User: The target is a short-chain dehydrogenase/reductase (SDR) from Vulcanisaeta moutnovskia, possibly just one domain: MGKLDGRVSMVTGAGSGIGRAIALLFASEGSKVVVTDVNDKGGEETANMIRGNGGDALFVHADVSRASDCENAIREAVKRYGQLDILVNNAGIDLPRASLRLIFLRMSSIRSLA

The starting binder is this nanobody: QVQLQESGGGLVQAGGSLRLSCAASGSSSSYFLIGWYRQAPGKEREFVAGILTIGQTYYADSVKGRFTISRDNDTVYLQMNSLKPEDTAVYYCAAEGIRYSGSGGGYYYWGQGTQVTVSS

This is the structural model for those sequences.
Amino acid sequence: MGKLDGRVSMVTGAGSGIGRAIALLFASEGSKVVVTDVNDKGGEETANMIRGNGGDALFVHADVSRASDCENAIREAVKRYGQLDILVNNAGIDLPRASLRLIFLRMSSIRSLA
Amino acid sequence: QVQLQESGGGLVQAGGSLRLSCAASGSSSSYFLIGWYRQAPGKEREFVAGILTIGQTYYADSVKGRFTISRDNDTVYLQMNSLKPEDTAVYYCAAEGIRYSGSGGGYYYWGQGTQVTVSS
């Protein structure tokens, strides 16, 4: 069993890049994964990769700069999976090192696995 | 930058096999996922198979069980078995790296594509 078996994770900006990498790895550890992105094609692609590897994933279109989109994505995650345990806030990050630290700080303020 | 060169495409009868190769060169940005996309006439480019640099593989449902992706250093292979006319497409090697961007388009390096034609 994977380290995240029984968990539900949401990964923002997961239609490509580091967000996709995180979503794929979390799914490989047994997490159900809610993939969010503004790019529908990329987000569905990530979800399809997870399902094609035997995992469970849901794509939700979300612009994380809009609170209503974030609230809807959480609602959809709970609707589909009954819970949300982990949030990886990857979207909207420029990758100087400081931006990566902001992701981890936001995760620590939500009850999530680190 | 990363440069990708495909080879191995061609014409094959349904039920046959082909093996595609993709040589990756360059290293200025690490890619985390490398693999294959395809585009049939009149359709959008779609994911076929990919391999993470840590070794895990992923397949589109339409090819699972028939195609096998593998990597030997900087060469990625796609073994395509039990080919169907529906597999006819231009196959692109693609590598996805991490980019400093806002809301998240990945950074893709693309090969020029190689034609696979499966006759019925």

How does it sit?

Reply: All structures and outcomes here are computed, with changes in binding reflecting how a prediction rates each interface. Numbering is sequential along each chain, and residues are the binder's unless assigned to the target.

CDR1's F32 lies against target G17, R20 and A21. In CDR3, I98 touches target I18, while E96 forms a salt bridge and Y108 a hydrogen bond with target R20. L33, Y37, F47 and Y58 cover the target helix bearing E45 and M49.

User: What happens with G97E and Y108W?

Reply: Predicted binding is sharply reduced. In the parent sequence, the best design so far, G97 grazes target G17 and Y108 hydrogen-bonds to target R20. Tryptophan lacks tyrosine's hydroxyl, which may matter, but the mutant has no reliable pose to inspect.

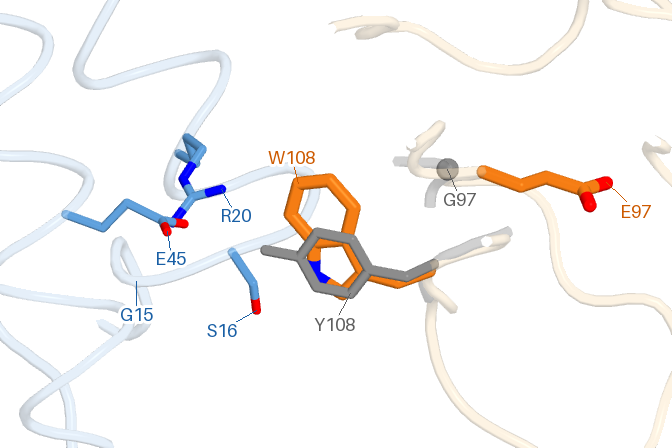
G97E and Y108W overlaid on the parent's pose near target S16 and R20, with old side chains gray, new ones orange and target residues blue. These views use one predicted model apiece and draw its polar contacts as dashes; only those that persist from model to model count as bonds in the text.

User: And G105L with G106R?

Reply: This mutant underperforms in silico and cannot be placed confidently. Both glycines lie by target S16, which G106 hydrogen-bonds through its backbone. Large side chains might crowd or stiffen this part of CDR3.

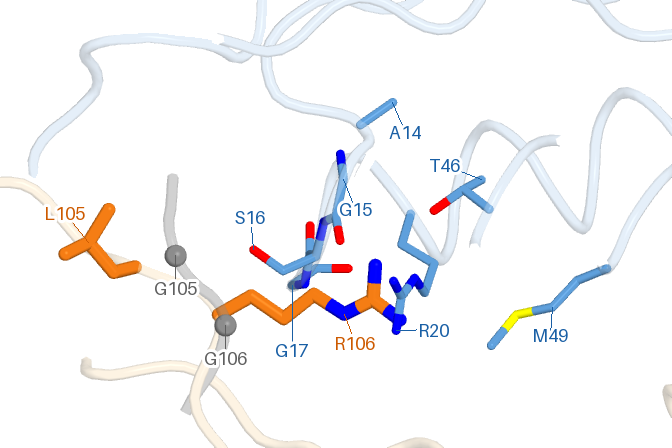
G105L and G106R overlaid on the parent's pose near target S16 and G17.

User: What about Q56I and I98L?

Reply: The mutant comes out far ahead in the prediction and becomes the parent sequence. I56 gives up glutamine's hydrogen bond to target S28, while L98 keeps the packing on target I18 and adds a backbone-to-backbone hydrogen bond with it. The pose shifts, bringing Y100 against target G13 and into a hydrogen bond with target D37. CDR3 probably seats better, though neither edit can be credited alone.

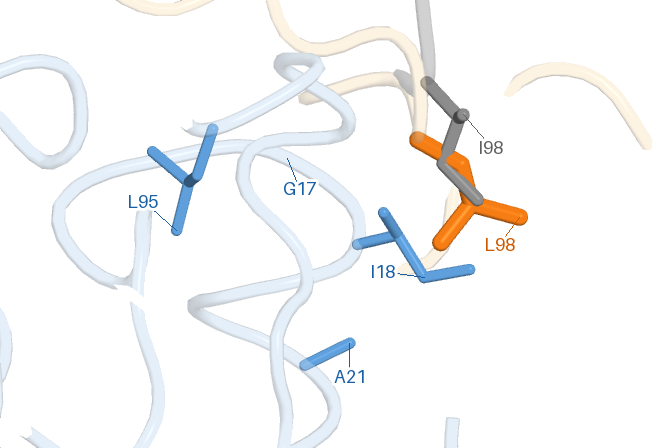
I98L beside target G17, I18 and A21.

User: How do G97T, R99S and Y100R fare?

Reply: They make a poorer predicted binder. Positions 97 and 99 still only brush target G17. R100 trades tyrosine's contacts with target G13 and D37 for a hydrogen bond to the backbone of target N90, perhaps a poor exchange.

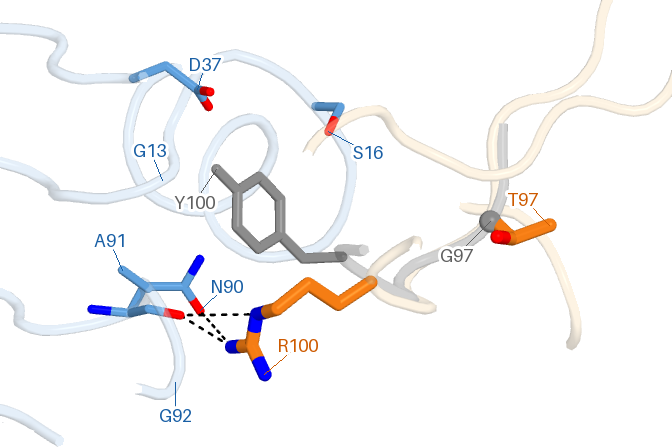
Y100R and G97T with target G13, D37 and N90.

User: Take F32M, Y100W and G102S.

Reply: By the score, this mutant is much inferior, and its placement is uncertain. G102 hardly reaches target V38, but the other edits replace the ring on target G17, R20 and A21 and the tyrosine bonded to target D37. Either could be costly.

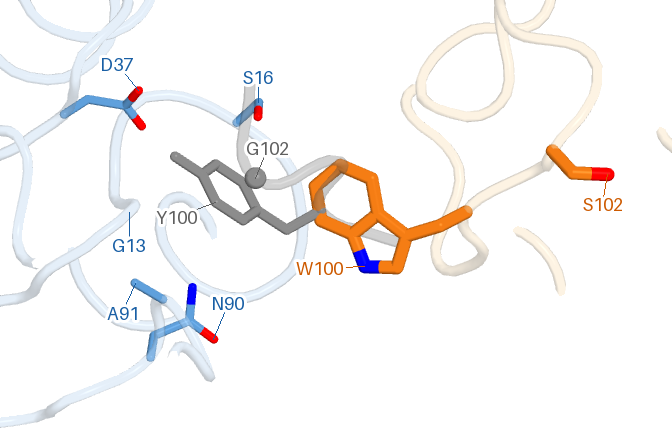
Y100W and G102S overlaid on the parent's pose near target G13 and D37.

User: What do L52S and Y100R do?

Reply: Predicted binding is improved, so both join the parent sequence. S52 loses leucine's faint contact with target L24 and L25. This time R100 forms a salt bridge with target D37 and hydrogen-bonds to target S16 and the G13 backbone, while T57's backbone gains a hydrogen bond to target N53. Arginine seems to suit this acidic spot when the surrounding sequence lets it reach.

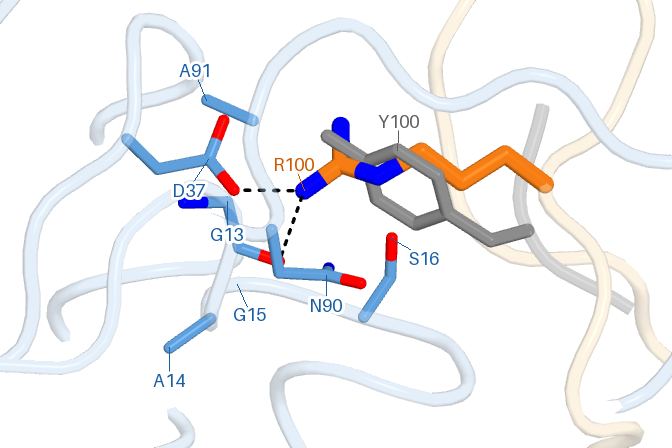
Y100R among target G13, S16 and D37.

User: How about R99Y, G105R and Y107I?

Reply: The mutant falls far behind in the prediction, with no dependable pose. R99 and G105 only skim target G17 and S16, respectively, and Y107 has no stable target contact, so lost contacts explain little. The loop's shape may be disturbed.

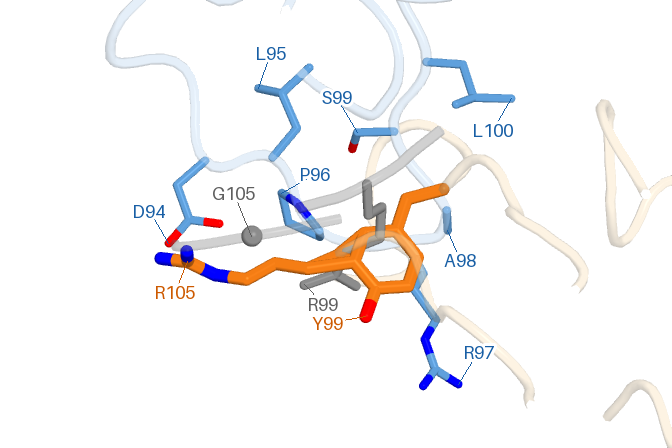
R99Y and G105R overlaid on the parent's pose near target L95 and R97.

User: And R99Y and Y107I with R100Y?

Reply: Predicted binding again drops steeply, and the pose is unresolved. Tyrosine cannot keep R100's salt bridge to target D37, but the edits shared with the previous mutant, R99Y and Y107I, are also suspects.

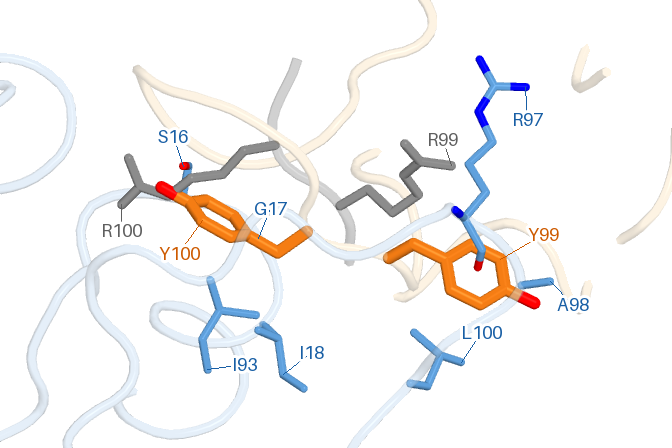
R100Y and R99Y overlaid on the parent's pose near target S16, G17 and I18.

User: What comes of G97T, G102S and G105E?

Reply: This mutant outperforms the parent sequence in silico and replaces it. T97 still grazes target G17, S102 has no lasting target contact, and E105 adds only a light touch on target N39 beside S16. These contacts do not explain the gain, though replacing flexible glycines might steady CDR3.

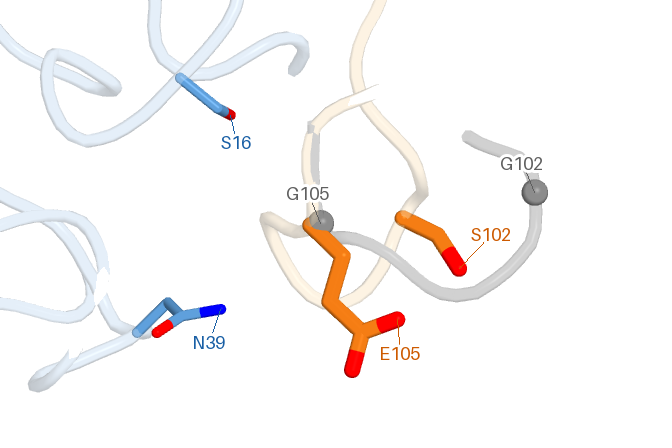
G105E and G102S with target S16 and N39.

User: Are F32L and R99K any different from that parent?

Reply: They give a poorer predicted binder. L32 still covers target G17, R20 and A21, and K99 stays peripheral, but E96 loses its hydrogen bond to the target G17 backbone. These conservative edits may subtly misalign CDR3.

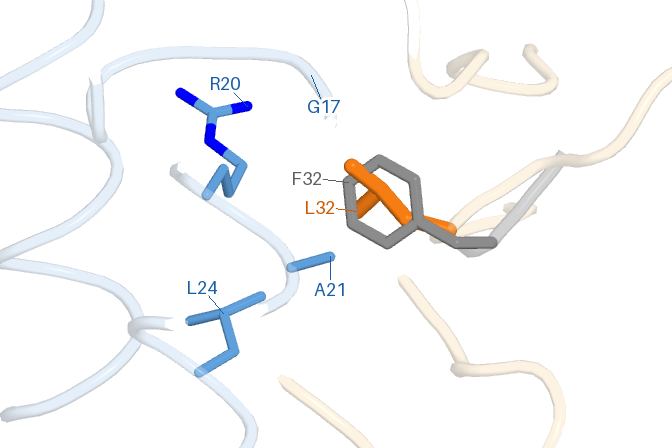
F32L against target G17, R20 and A21.

User: Consider T57Y, Y58T and T97L.

Reply: Predicted binding is essentially unchanged, so the parent sequence stays. Y57 loses the backbone hydrogen bond to target N53. T58 gives up packing on target L24 and N53 but hydrogen-bonds to the target M49 backbone, while L97 remains marginal. New packing by I54 on target L25 and I56 on target L24 and N53 may compensate.

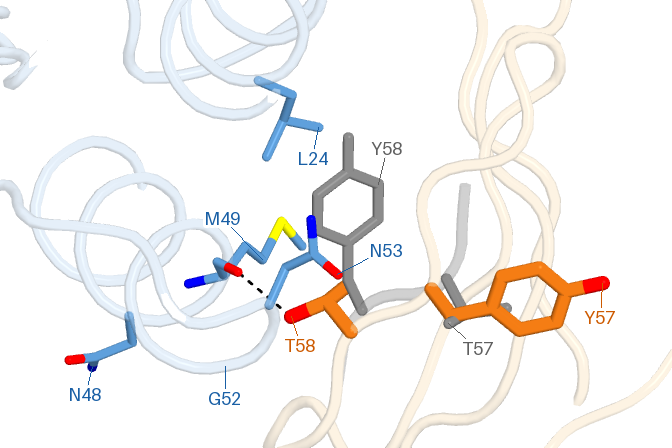
Y58T and T57Y near target L24, M49 and N53.

User: What about L98W and S103T?

Reply: The mutant is about level by the score and is not kept. W98 preserves the backbone bond and packing with target I18 and also reaches target A21. T103, like serine, just brushes target V38 and N39. There appears to be room at 98, without a clear reward for filling it.

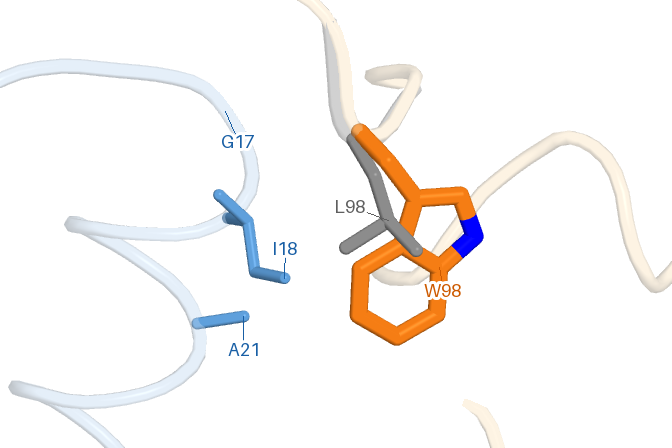
L98W beside target I18 and A21.

User: And F32L with L98I?

Reply: This is a much poorer predicted binder. L32 retains phenylalanine's partners, but I98 keeps only the backbone bond to target I18, losing the packing, and T57's bond to target N53 disappears. Isoleucine branches closer to the backbone and may fit less well, though F32L could contribute.

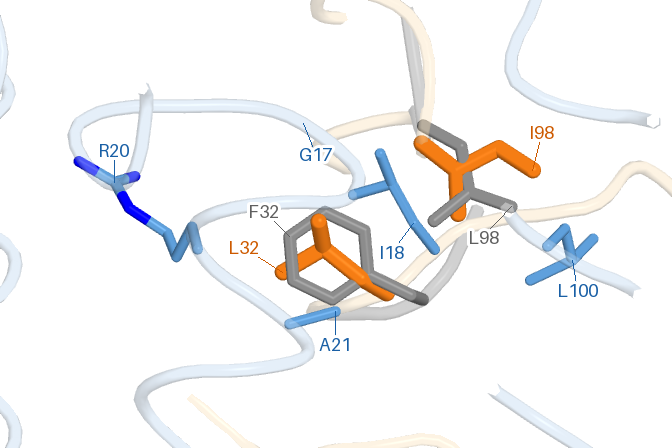
F32L and L98I near target I18 and R20, with the old binder overlaid on the new pose.

User: How do L33I and I54V compare?

Reply: The prediction is roughly a tie, leaving the parent sequence in place. I33 only skims target L24 and M49, where leucine rested on M49, and V54 loses a slight touch on target L25. Those contacts seem dispensable.

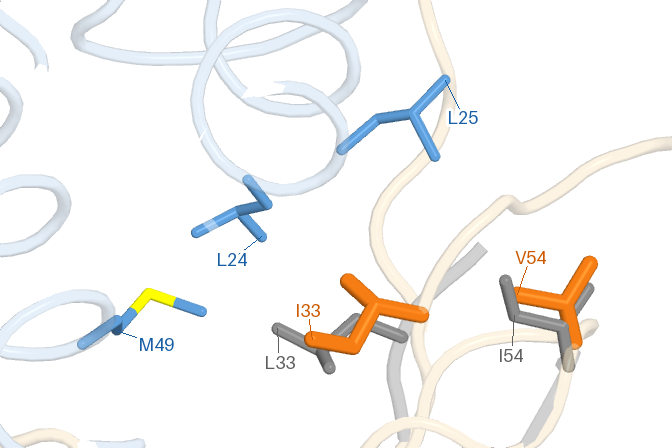
L33I and I54V near target L24, L25 and M49.

User: What of F32I and L33W?

Reply: The mutant underperforms heavily in silico. I32 still meets target G17, R20 and A21, and W33 meets target M49, but T57's bond to target N53 is lost. The contacts scarcely explain so large a drop; altered side-chain shapes may spoil the fit.

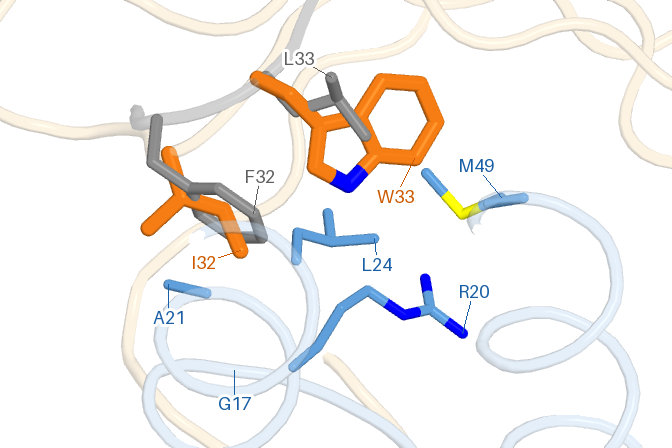
F32I and L33W with target R20, A21 and M49.

User: And E96R with Y108R?

Reply: Predicted binding is greatly reduced, and no trustworthy pose emerges. E96's salt bridge and Y108's hydrogen bond both engage target R20. Putting arginines beside that positive charge probably turns attraction into repulsion.

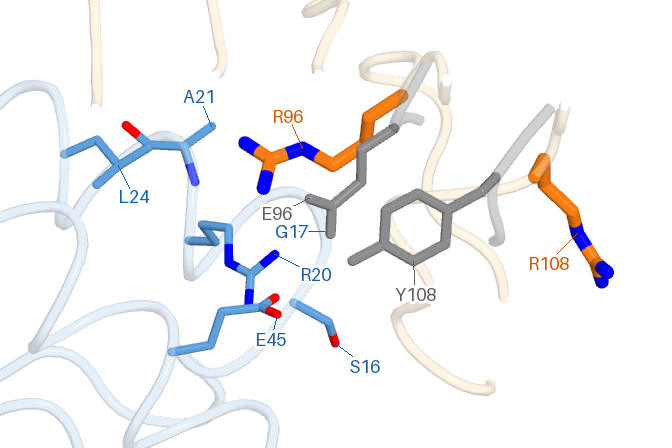
E96R and Y108R overlaid on the parent's pose near target G17 and R20.

User: Which design is best overall, and what does this target want?

Reply: The best carries L52S, Q56I, G97T, I98L, Y100R, G102S and G105E. It is a far better predicted binder than the start, with a confidently modelled interface: QVQLQESGGGLVQAGGSLRLSCAASGSSSSYFLIGWYRQAPGKEREFVAGISTIGITYYADSVKGRFTISRDNDTVYLQMNSLKPEDTAVYYCAAETLRRSSSGEGYYYWGQGTQVTVSS

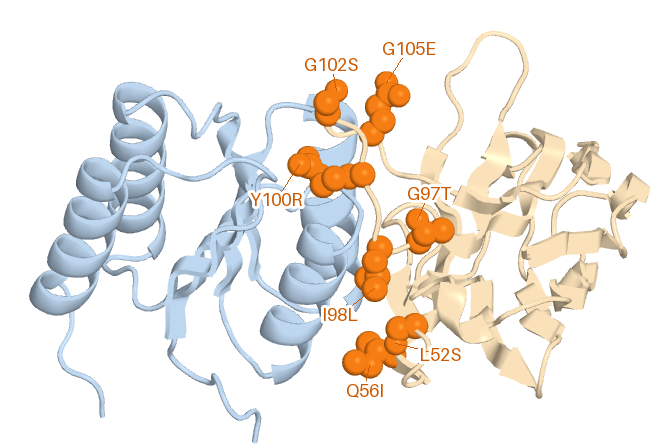
The final complex, with the target pale blue, the binder pale orange and side chains changed from the start as orange spheres.

The predictions favor complementary charges in CDR3: acidic E96 with Y108's hydroxyl at target R20, and basic R100 positioned to reach target D37. They favor leucine, or tryptophan, at 98, packed on target I18 with a backbone hydrogen bond. Phenylalanine is preferred at 32, since every mutant replacing it falls behind, albeit alongside other edits. Framework Y37 and F47 cover target E45 and M49, and E44 pairs with target K41, though these are never varied. CDR2 appears more tolerant.

The predictions argue against positive charges facing target R20, bulky residues at both 105 and 106, and R99Y combined with Y107I. Because every mutant combines edits, these single-position preferences remain inferences.